# A minibinder against the edge of a lipoyl-binding domain

The surface this minibinder covered was a largely acidic patch of short strands and their connecting loops on a lipoyl-binding domain-containing protein from Comamonadaceae. All structures and effects on binding described here came from computational prediction, with nothing measured.

Target sequence: MPSPYCEGADIVSDVMVDPARWESIEGAGAAFVEGWLACEGDRVRSGQRLGSARLADWRVDIEAPHDGVLEEICVPVGEPFARGQVLARLVNF

Starting binder, 91 residues: SEFERILNQNNNVPQDPLSKEARKRIRELRRAARRSGNYVVKVMRRGGRFVLVVYRRRGSPLDPEVERLFDEIRREYNGREMRVEMIEVDQ

In silico complex, binder last:
């Protein structure tokens, strides 16, 4: 019985804010990362808050979509980002 | 075990001040370490300097890919933007 993620190829997941959130938000406010709570190399759990972003007047939590290792932070603290932009990459266990 | 404690510890530091190339090399090493199962890669700060520490499970077989990447990274970066160390730890 194979363990697909321990004995197979790594699977990388993009971490992003759901692009549909932009359609729900009125106003022309910037989207930017307020902070990261996890660092590259950290093990994280599904649902764990990795950081937070601000979309206009809204705070949006950046959450791990699954258990894994935070492989790469793509958008640093304080940098703006566009709709659909990848904020981080997570590797499955 | 000491190895398992280190594996499960989240004590990496923010790495954005490191060059993009250094970060890429660390990612490559971390992937190889994960494939081996006998190494853990941490990035820490000591005395204001970055330290790349590789913990190897004592007594485990040497993994050629991990050992090669480590030697390359040490040759290229040790004493520059980070110190590079390997430490053996108990199972």
């Amino acid at each position: 019985m194979p363990s697909p993620y321990c004995e197979g190829a790594d699977i990388v997941s993009d971490v992003m804010v759901d692009p549909a959130r932009w359609e729900s938000i009125e106003g022309a406010g910037a989207a930017f990362v307020e902070g990261w709570l996890a660092c590259e190399g950290d093990r994280v759990r599904s649902g764990q808050r990795l950081g937070s972003a601000r979309l206009a007047d809204w705070r949006v939590d950046i959450e791990a979509p699954h258990d894994g290792v935070l492989e790469e932070i793509c958008v640093p603290v304080g940098e703006p980002f566009a709709r659909g932009q990848v904020l981080a990459r997570l590797v499955n266990f | 075990s000491e190895f398992e404690r280190i594996l499960n510890q989240n004590n990496n530091v923010p790495q954005d001040p490191l060059s993009k190339e250094a970060r890429k090399r660390i990612r490559e090493l971390r992937r190889a370490a994960r494939r081996s199962g006998n190494y853990v890669v941490k990035v820490m700060r000591r005395g204001g300097r970055f330290v790349l520490v590789v913990y190897r499970r004592r007594g485990s077989p040497l993994d050629p890919e991990v050992e090669r990447l480590f030697d390359e990274i040490r040759r290229e970066y040790n004493g520059r933007e980070m110190r590079v160390e390997m430490i053996e730890v108990d199972q």

In the starting model, the binder's first helix and the loop after it lay along target residues C39 to R43. Its second helix presented a row of arginines to target D10, E40, G41 and the strand from E71 to I73. Each round mutated the running best and was judged against it.

## Round 1: N10F/R27N

Binder N10, in the loop, lay against target D42 and hydrogen-bonded to the backbone of R43. Binder R27, on the second helix, rested on target E71 and E72 and formed a salt bridge with the latter.

N10F/R27N was predicted to be a setback, and the starting design stayed. The variant could not be placed reliably on the target. Phenylalanine lacks the amide for that hydrogen bond and asparagine lacks the charge for a salt bridge, so either mutation could have been responsible.

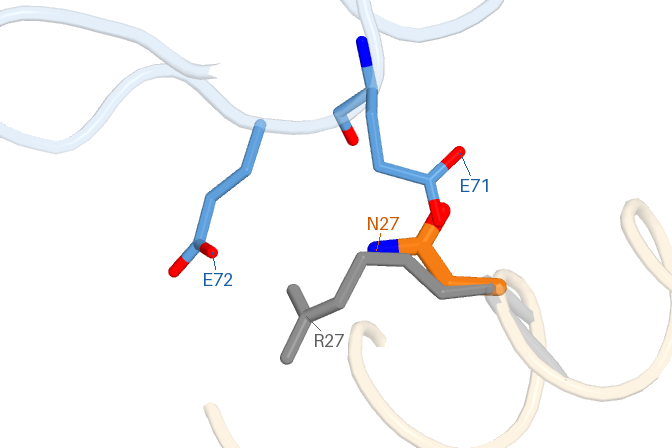
R27N near target E71 and E72, with the variant laid onto the earlier design's pose; in all close-ups the old side chain is gray, the new one orange and target residues blue. Here and below, any dashes link polar atoms that lie close in one sampled model; some don't hold up in repeat predictions, and the text doesn't count them.

## Round 2: R23Y/R30K

Both mutations fell on the second helix. Binder R23 paired with target E40 and hydrogen-bonded to the backbone of I73, while binder R30 lay over target G41.

The R23Y/R30K variant showed poorer predicted binding and was dropped. No convincing complex emerged. Tyrosine cannot supply the charge for target E40, and lysine, though positive, lacks arginine's flat guanidinium group, but the two effects could not be separated.

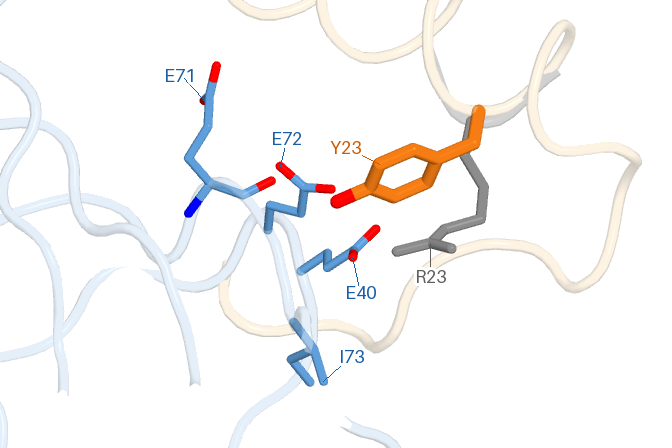
R23Y with target E40, E71, E72 and I73, the variant laid onto the earlier design's pose.

## Round 3: S36D

Binder S36, near the end of the second helix, had no lasting contact with the target. When S36D was introduced, predicted binding improved, and this variant became the running best. The aspartate made no stable contact either, so the interface offered no explanation for the gain.

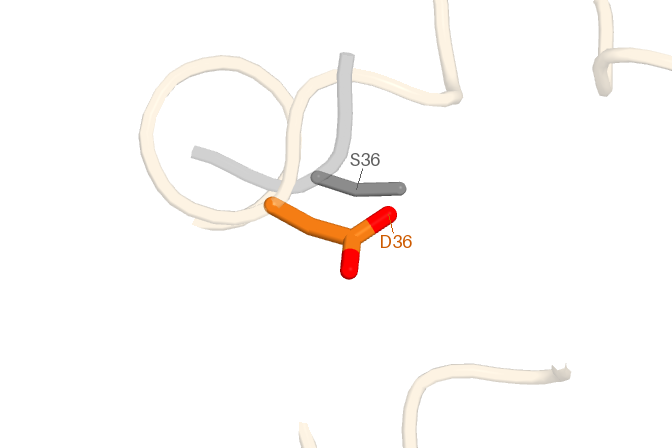
S36D, with no target residue near enough to draw.

## Round 4: L7Q/R23H

Binder L7, on the first helix, leaned against target R43. It was mutated together with R23, the partner of target E40 and I73.

The likely effect of L7Q/R23H was weaker computed binding, and the running best stood. The binder's placement became uncertain. Histidine is shorter than arginine and mostly neutral, so it would probably struggle to engage both partners, although the glutamine may also have contributed.

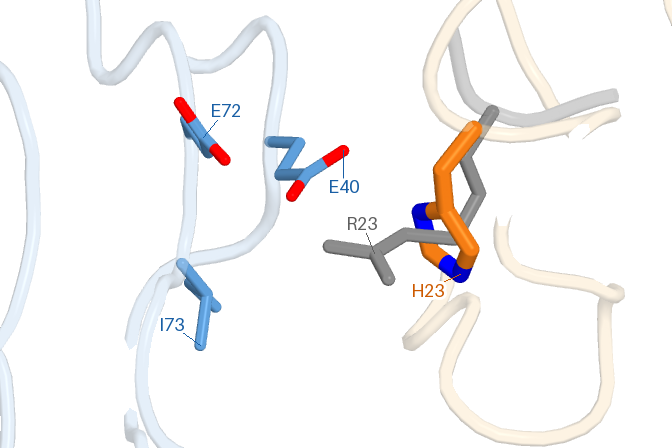
R23H with target E40, E72 and I73.

## Round 5: N10P

In the running best, binder N10 touched target D42 and R43 and retained its hydrogen bond to the R43 backbone. In summary, N10P was a predicted setback and was not kept.

There was no trustworthy pose to inspect. Proline has no hydrogen-bond donor and restricts the backbone, so it may have both removed the link to target R43 and reshaped the loop.

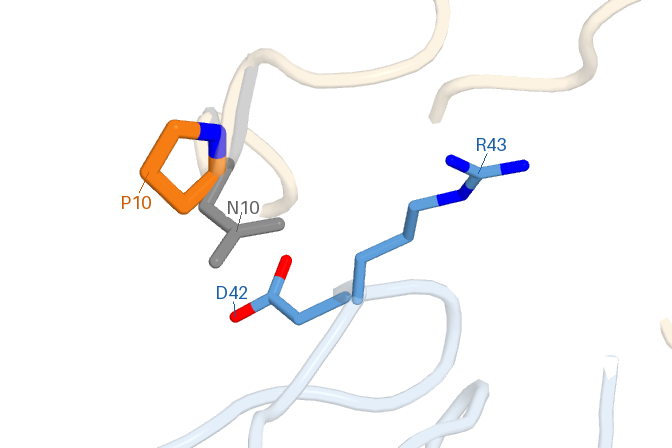
N10P with target D42 and R43.

## Round 6: F50P

Binder F50 sat in the second strand, without a regular partner on the target. In silico, F50P left affinity about where it was, and the phenylalanine stayed. The proline was likewise out of contact. Proline usually disrupts a strand, so I would not take this as evidence that the fold would tolerate it.

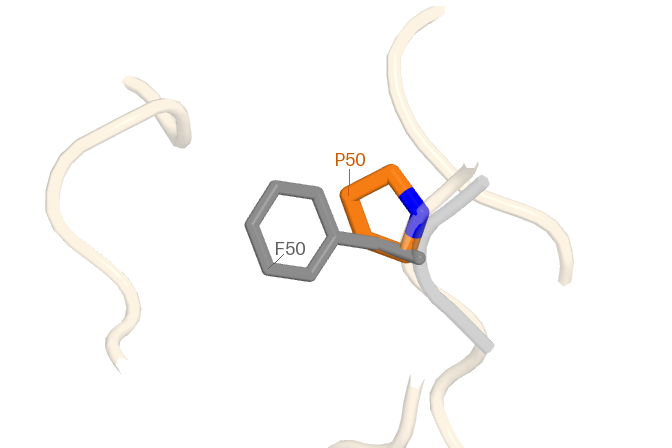
F50P, with no target residue within drawing range.

## Round 7: R46E

This mutation reversed the charge of binder R46, a first-strand residue that did not consistently reach the target. R46E was predicted to be an improvement and joined S36D in the running best.

The glutamate also stayed clear of the target, leaving the gain unexplained by contacts. Simple charge attraction was no answer, since the binder had become more negative opposite an acidic patch.

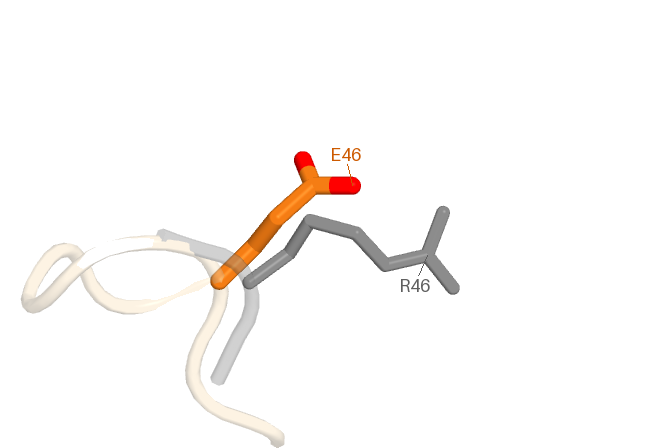
R46E, with no target residue close enough to show.

## Round 8: R30V

Binder R30, which covered target G41, was now mutated alone. The R30V variant showed much poorer predicted binding and was discarded.

It had no well-defined position on the target. Glycine leaves the backbone exposed, and a long arginine can lie across it where a short, branched valine probably cannot. Valine also removed a positive charge near acidic target residues and is less suited to a helix.

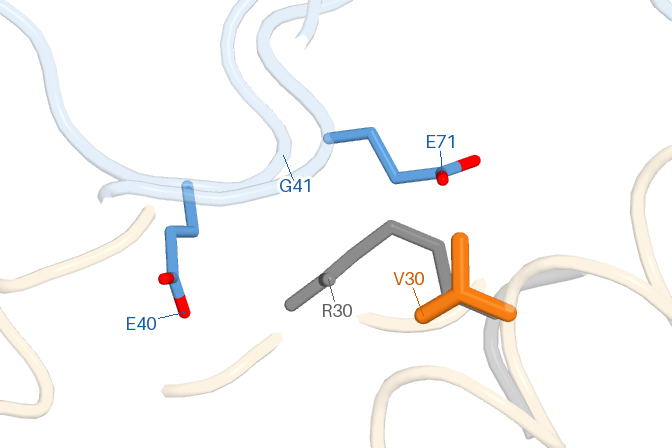
R30V with target E40, G41 and E71.

## Round 9: L7A

This mutation trimmed binder L7, which rested against target R43. With L7A in the running best, predicted binding held steady, and the mutation was not adopted. The alanine only grazed target R43, suggesting that the leucine's contact had contributed little.

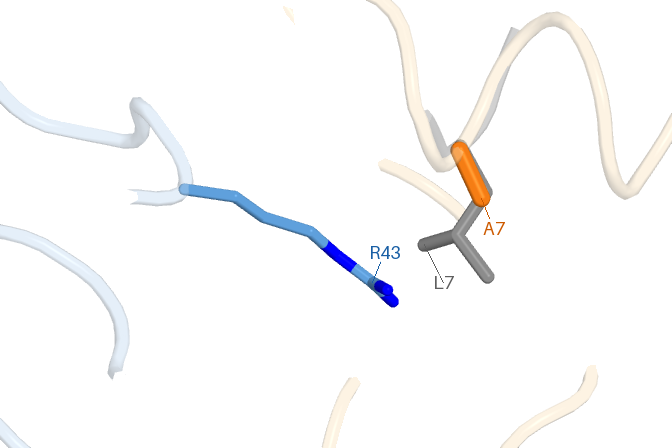
L7A beside target R43.

## Round 10: N10L

Leucine, similar in size but nonpolar, replaced binder N10, which touched target D42 and R43 and hydrogen-bonded to the latter's backbone. The predicted effect of N10L was far weaker binding, so the asparagine stayed.

The leucine still lay against target D42, but the contact and hydrogen bond with R43 were gone. Filling the space was apparently not enough. Together with the phenylalanine and proline variants, this pointed to the side-chain amide as the useful feature.

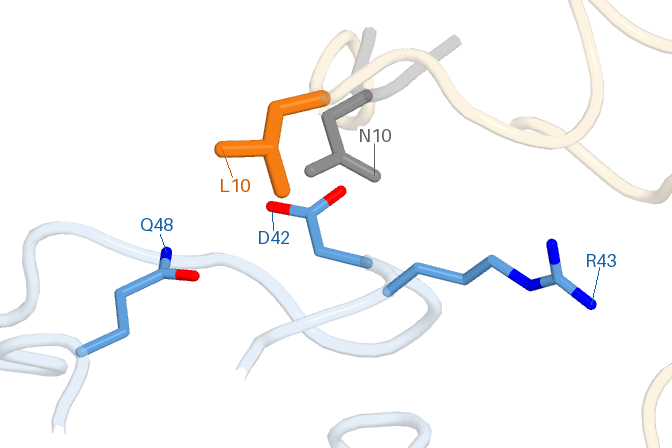
N10L with target D42, R43 and Q48.

## Round 11: R31I

Binder R31, on the second helix, lay against target E71 and formed a salt bridge with it. R31I amounted to a predicted setback and was left behind. The isoleucine kept touching target E71 but could not pair with its carboxylate, so the lost salt bridge was the probable cost.

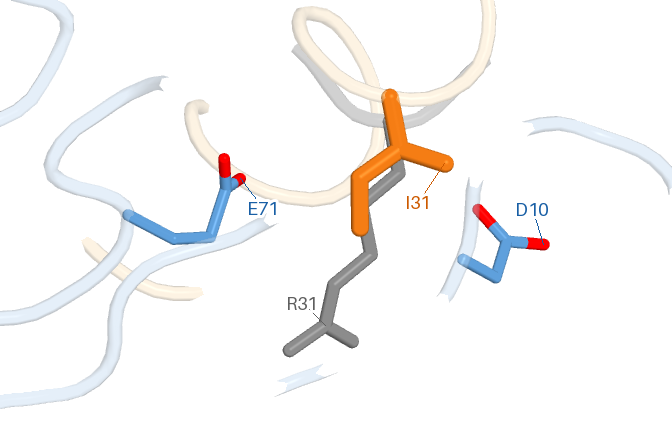
R31I with target D10 and E71.

## Round 12: N12D/R31Y

Binder N12, in the loop, rested on target G41 and hydrogen-bonded to D42. Binder R31 again began with its salt bridge to target E71.

In silico, N12D/R31Y lowered affinity sharply, and the running best was unchanged. No dependable binding mode was found. Aspartate would put a negative charge beside target D42, and tyrosine, like isoleucine, would forfeit the salt bridge. Both were plausible penalties, but their shares remained unknown.

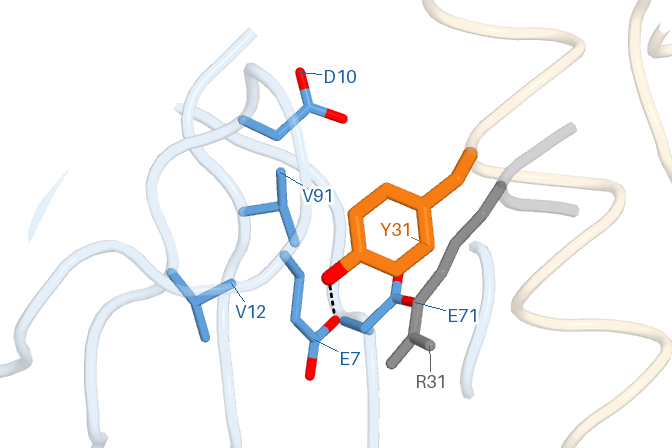
R31Y with target E7, D10, V12, E71 and V91.

## Round 13: R23E

This mutation reversed the charge of binder R23, which linked target E40 to the backbone of I73. R23E was predicted to be a large setback and was rejected.

The complex could no longer be modelled with confidence. Glutamate would be expected to repel target E40 and could not donate a hydrogen bond to a backbone carbonyl. As with the tyrosine and histidine variants, the position seemed to need a long, positively charged donor.

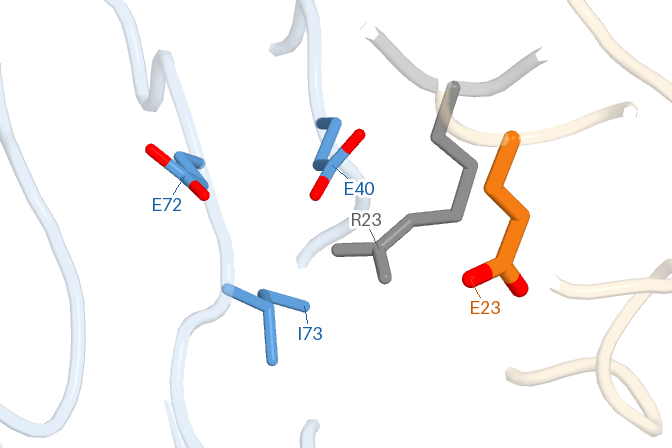
R23E with target E40, E72 and I73.

## Round 14: E65A/I87R

Binder E65 was on the third helix and I87 on the third strand, neither in sustained contact with the target. The E65A/I87R variant showed better predicted binding, and both mutations were carried forward.

Neither new residue engaged the target. The pair made the binder more positive, which might suit an acidic surface, but S36D and R46E had helped while doing the opposite. The cause was unclear, and neither mutation could be credited alone.

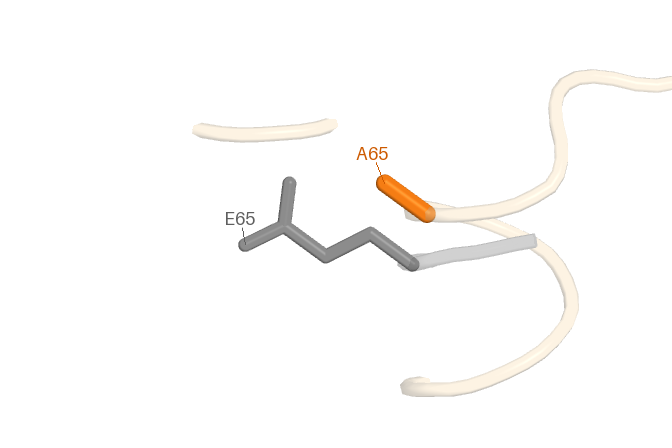
E65A, with no target residue near enough to appear.

## Round 15: P17E

Binder P17 lay in the loop before the second helix and had no persistent target contact. When P17E was introduced, computed binding improved, and it became part of the running best.

The glutamate found no steady partner on the target. Removing proline might have let the loop settle more favorably, but the contacts gave no evidence for that.

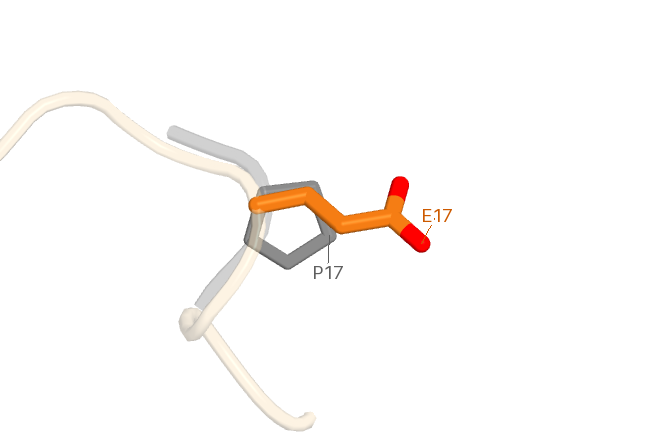
P17E, with no target residue in drawing range.

## Round 16: L7A/D16L

By now binder L7 only brushed target R43, and binder D16, in the loop, made no regular contact. The predicted effect of L7A/D16L was neither stronger nor weaker binding, and the pair was not kept.

The alanine remained marginal to target R43. The new leucine settled against target I73 and P76, and binder R34 gained a contact with target F93. Leucine suited those nonpolar neighbors, yet the added contacts brought no net benefit.

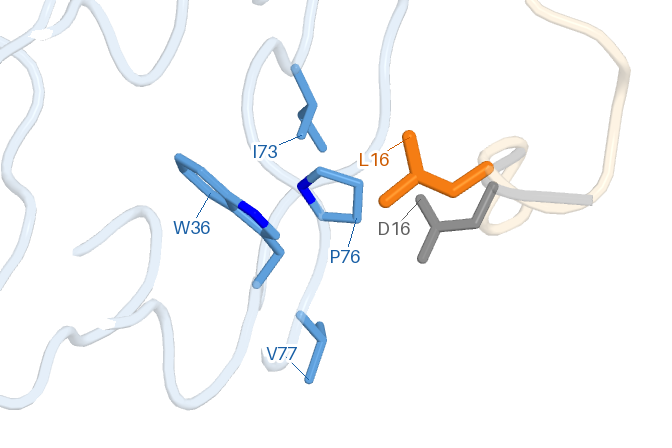
D16L with target W36, I73, P76 and V77.

## Round 17: L7A

L7A was tried alone in the updated running best, where the leucine scarcely reached target R43. It came out as a neutral change in the prediction, and the leucine was retained. Alanine made the same glancing contact, consistent with bulk mattering little here.

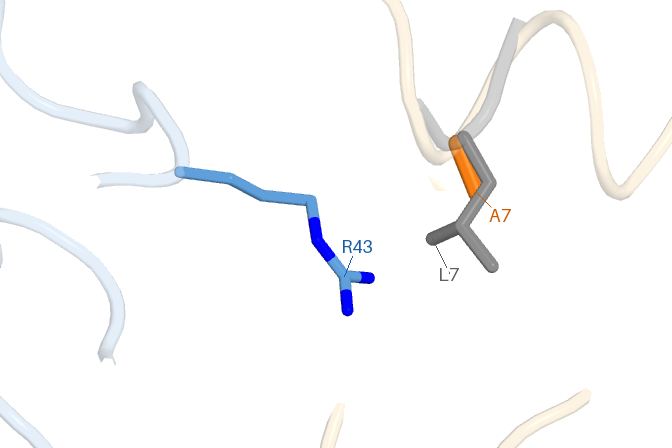
L7A next to target R43.

## Round 18: N78D

Binder N78 occupied a loop with no stable contact to the target. In silico, N78D did not appreciably alter affinity and was not carried forward. The aspartate stayed out of contact too, so added negative charge away from the interface was evidently no general recipe.

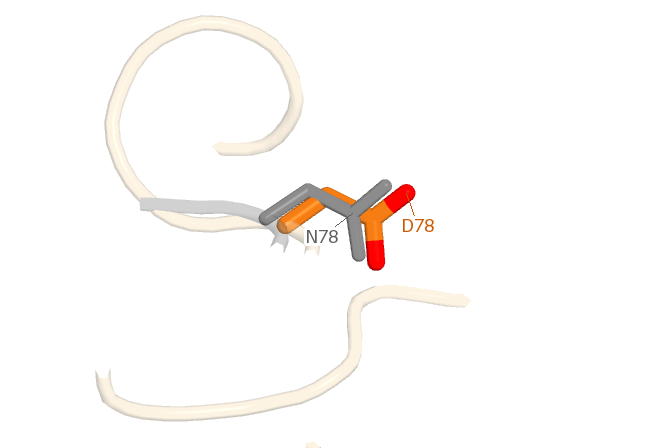
N78D, with no target residue close enough to draw.

## Round 19: L7D/V13F

Both binder residues were peripheral, with L7 just reaching target R43 and the loop residue V13 just reaching target C39. L7D/V13F was predicted to be a setback, and the running best stood.

The aspartate formed a salt bridge with target R43, and the phenylalanine still only skimmed C39, but binder N12 lost its contact with target G41. Either mutation may have nudged the loop, at a cost the new salt bridge did not repay.

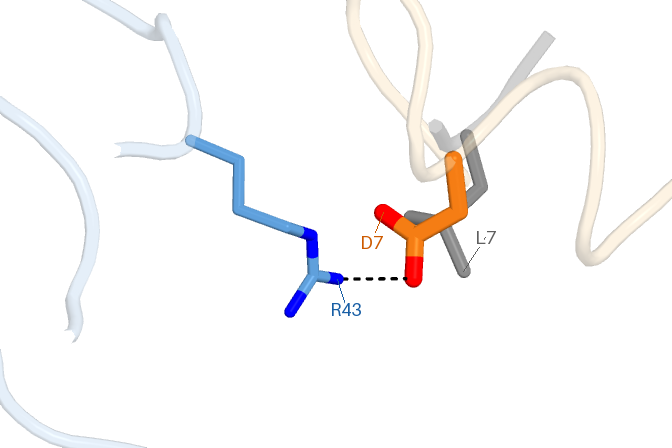
L7D with target R43.

## The resulting design

The best design overall emerged in round 15 and carried P17E/S36D/R46E/E65A/I87R.

Final sequence: SEFERILNQNNNVPQDELSKEARKRIRELRRAARRDGNYVVKVMREGGRFVLVVYRRRGSPLDPAVERLFDEIRREYNGREMRVEMREVDQ

Its predicted binding was far better than that of the start, and its interface was modelled with confidence, although none of the retained mutations made steady contact with the target. The loop contacts persisted, as did those of binder R23, R27 and R30. Binder R31 now formed salt bridges with target E7 as well as E71, while binder R34 paired with D10 and E71 and rested on V91. How the mutations produced these differences was not evident.

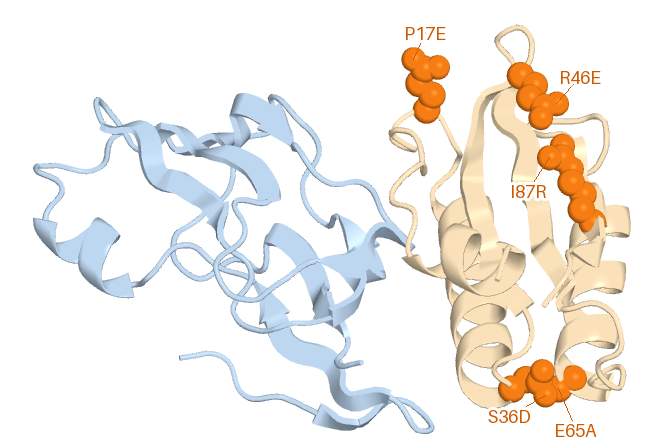
The whole final complex, with the target in pale blue, the binder in pale orange and side chains that differ from the start as orange spheres.

## What this target wants from a binder

The predictions favored long, positive side chains along the second helix. The clearest cases were arginine at binder position 23, linking target E40 and the I73 backbone, at 30, covering G41, and at 31, pairing with E71. Binder R27 and R34 extended that row to target E72 and D10, though R27 was mutated only in a pair and R34 never.

In the loop, the predictions favored asparagine at binder position 10 for its hydrogen bond to the backbone of target R43. Binder N12, a hydrogen-bond partner for target D42, also looked worth keeping, on weaker evidence. Binder P14 against target C39 and Q15 at the E40 backbone completed the interface but went untested, while position 7 tolerated alanine.

The predictions argued against an acid facing target E40, nonpolar replacements at binder positions 10, 30 and 31, and the assumption that an extra contact must help. They favored preserving this polar interface and exploring the positions outside it.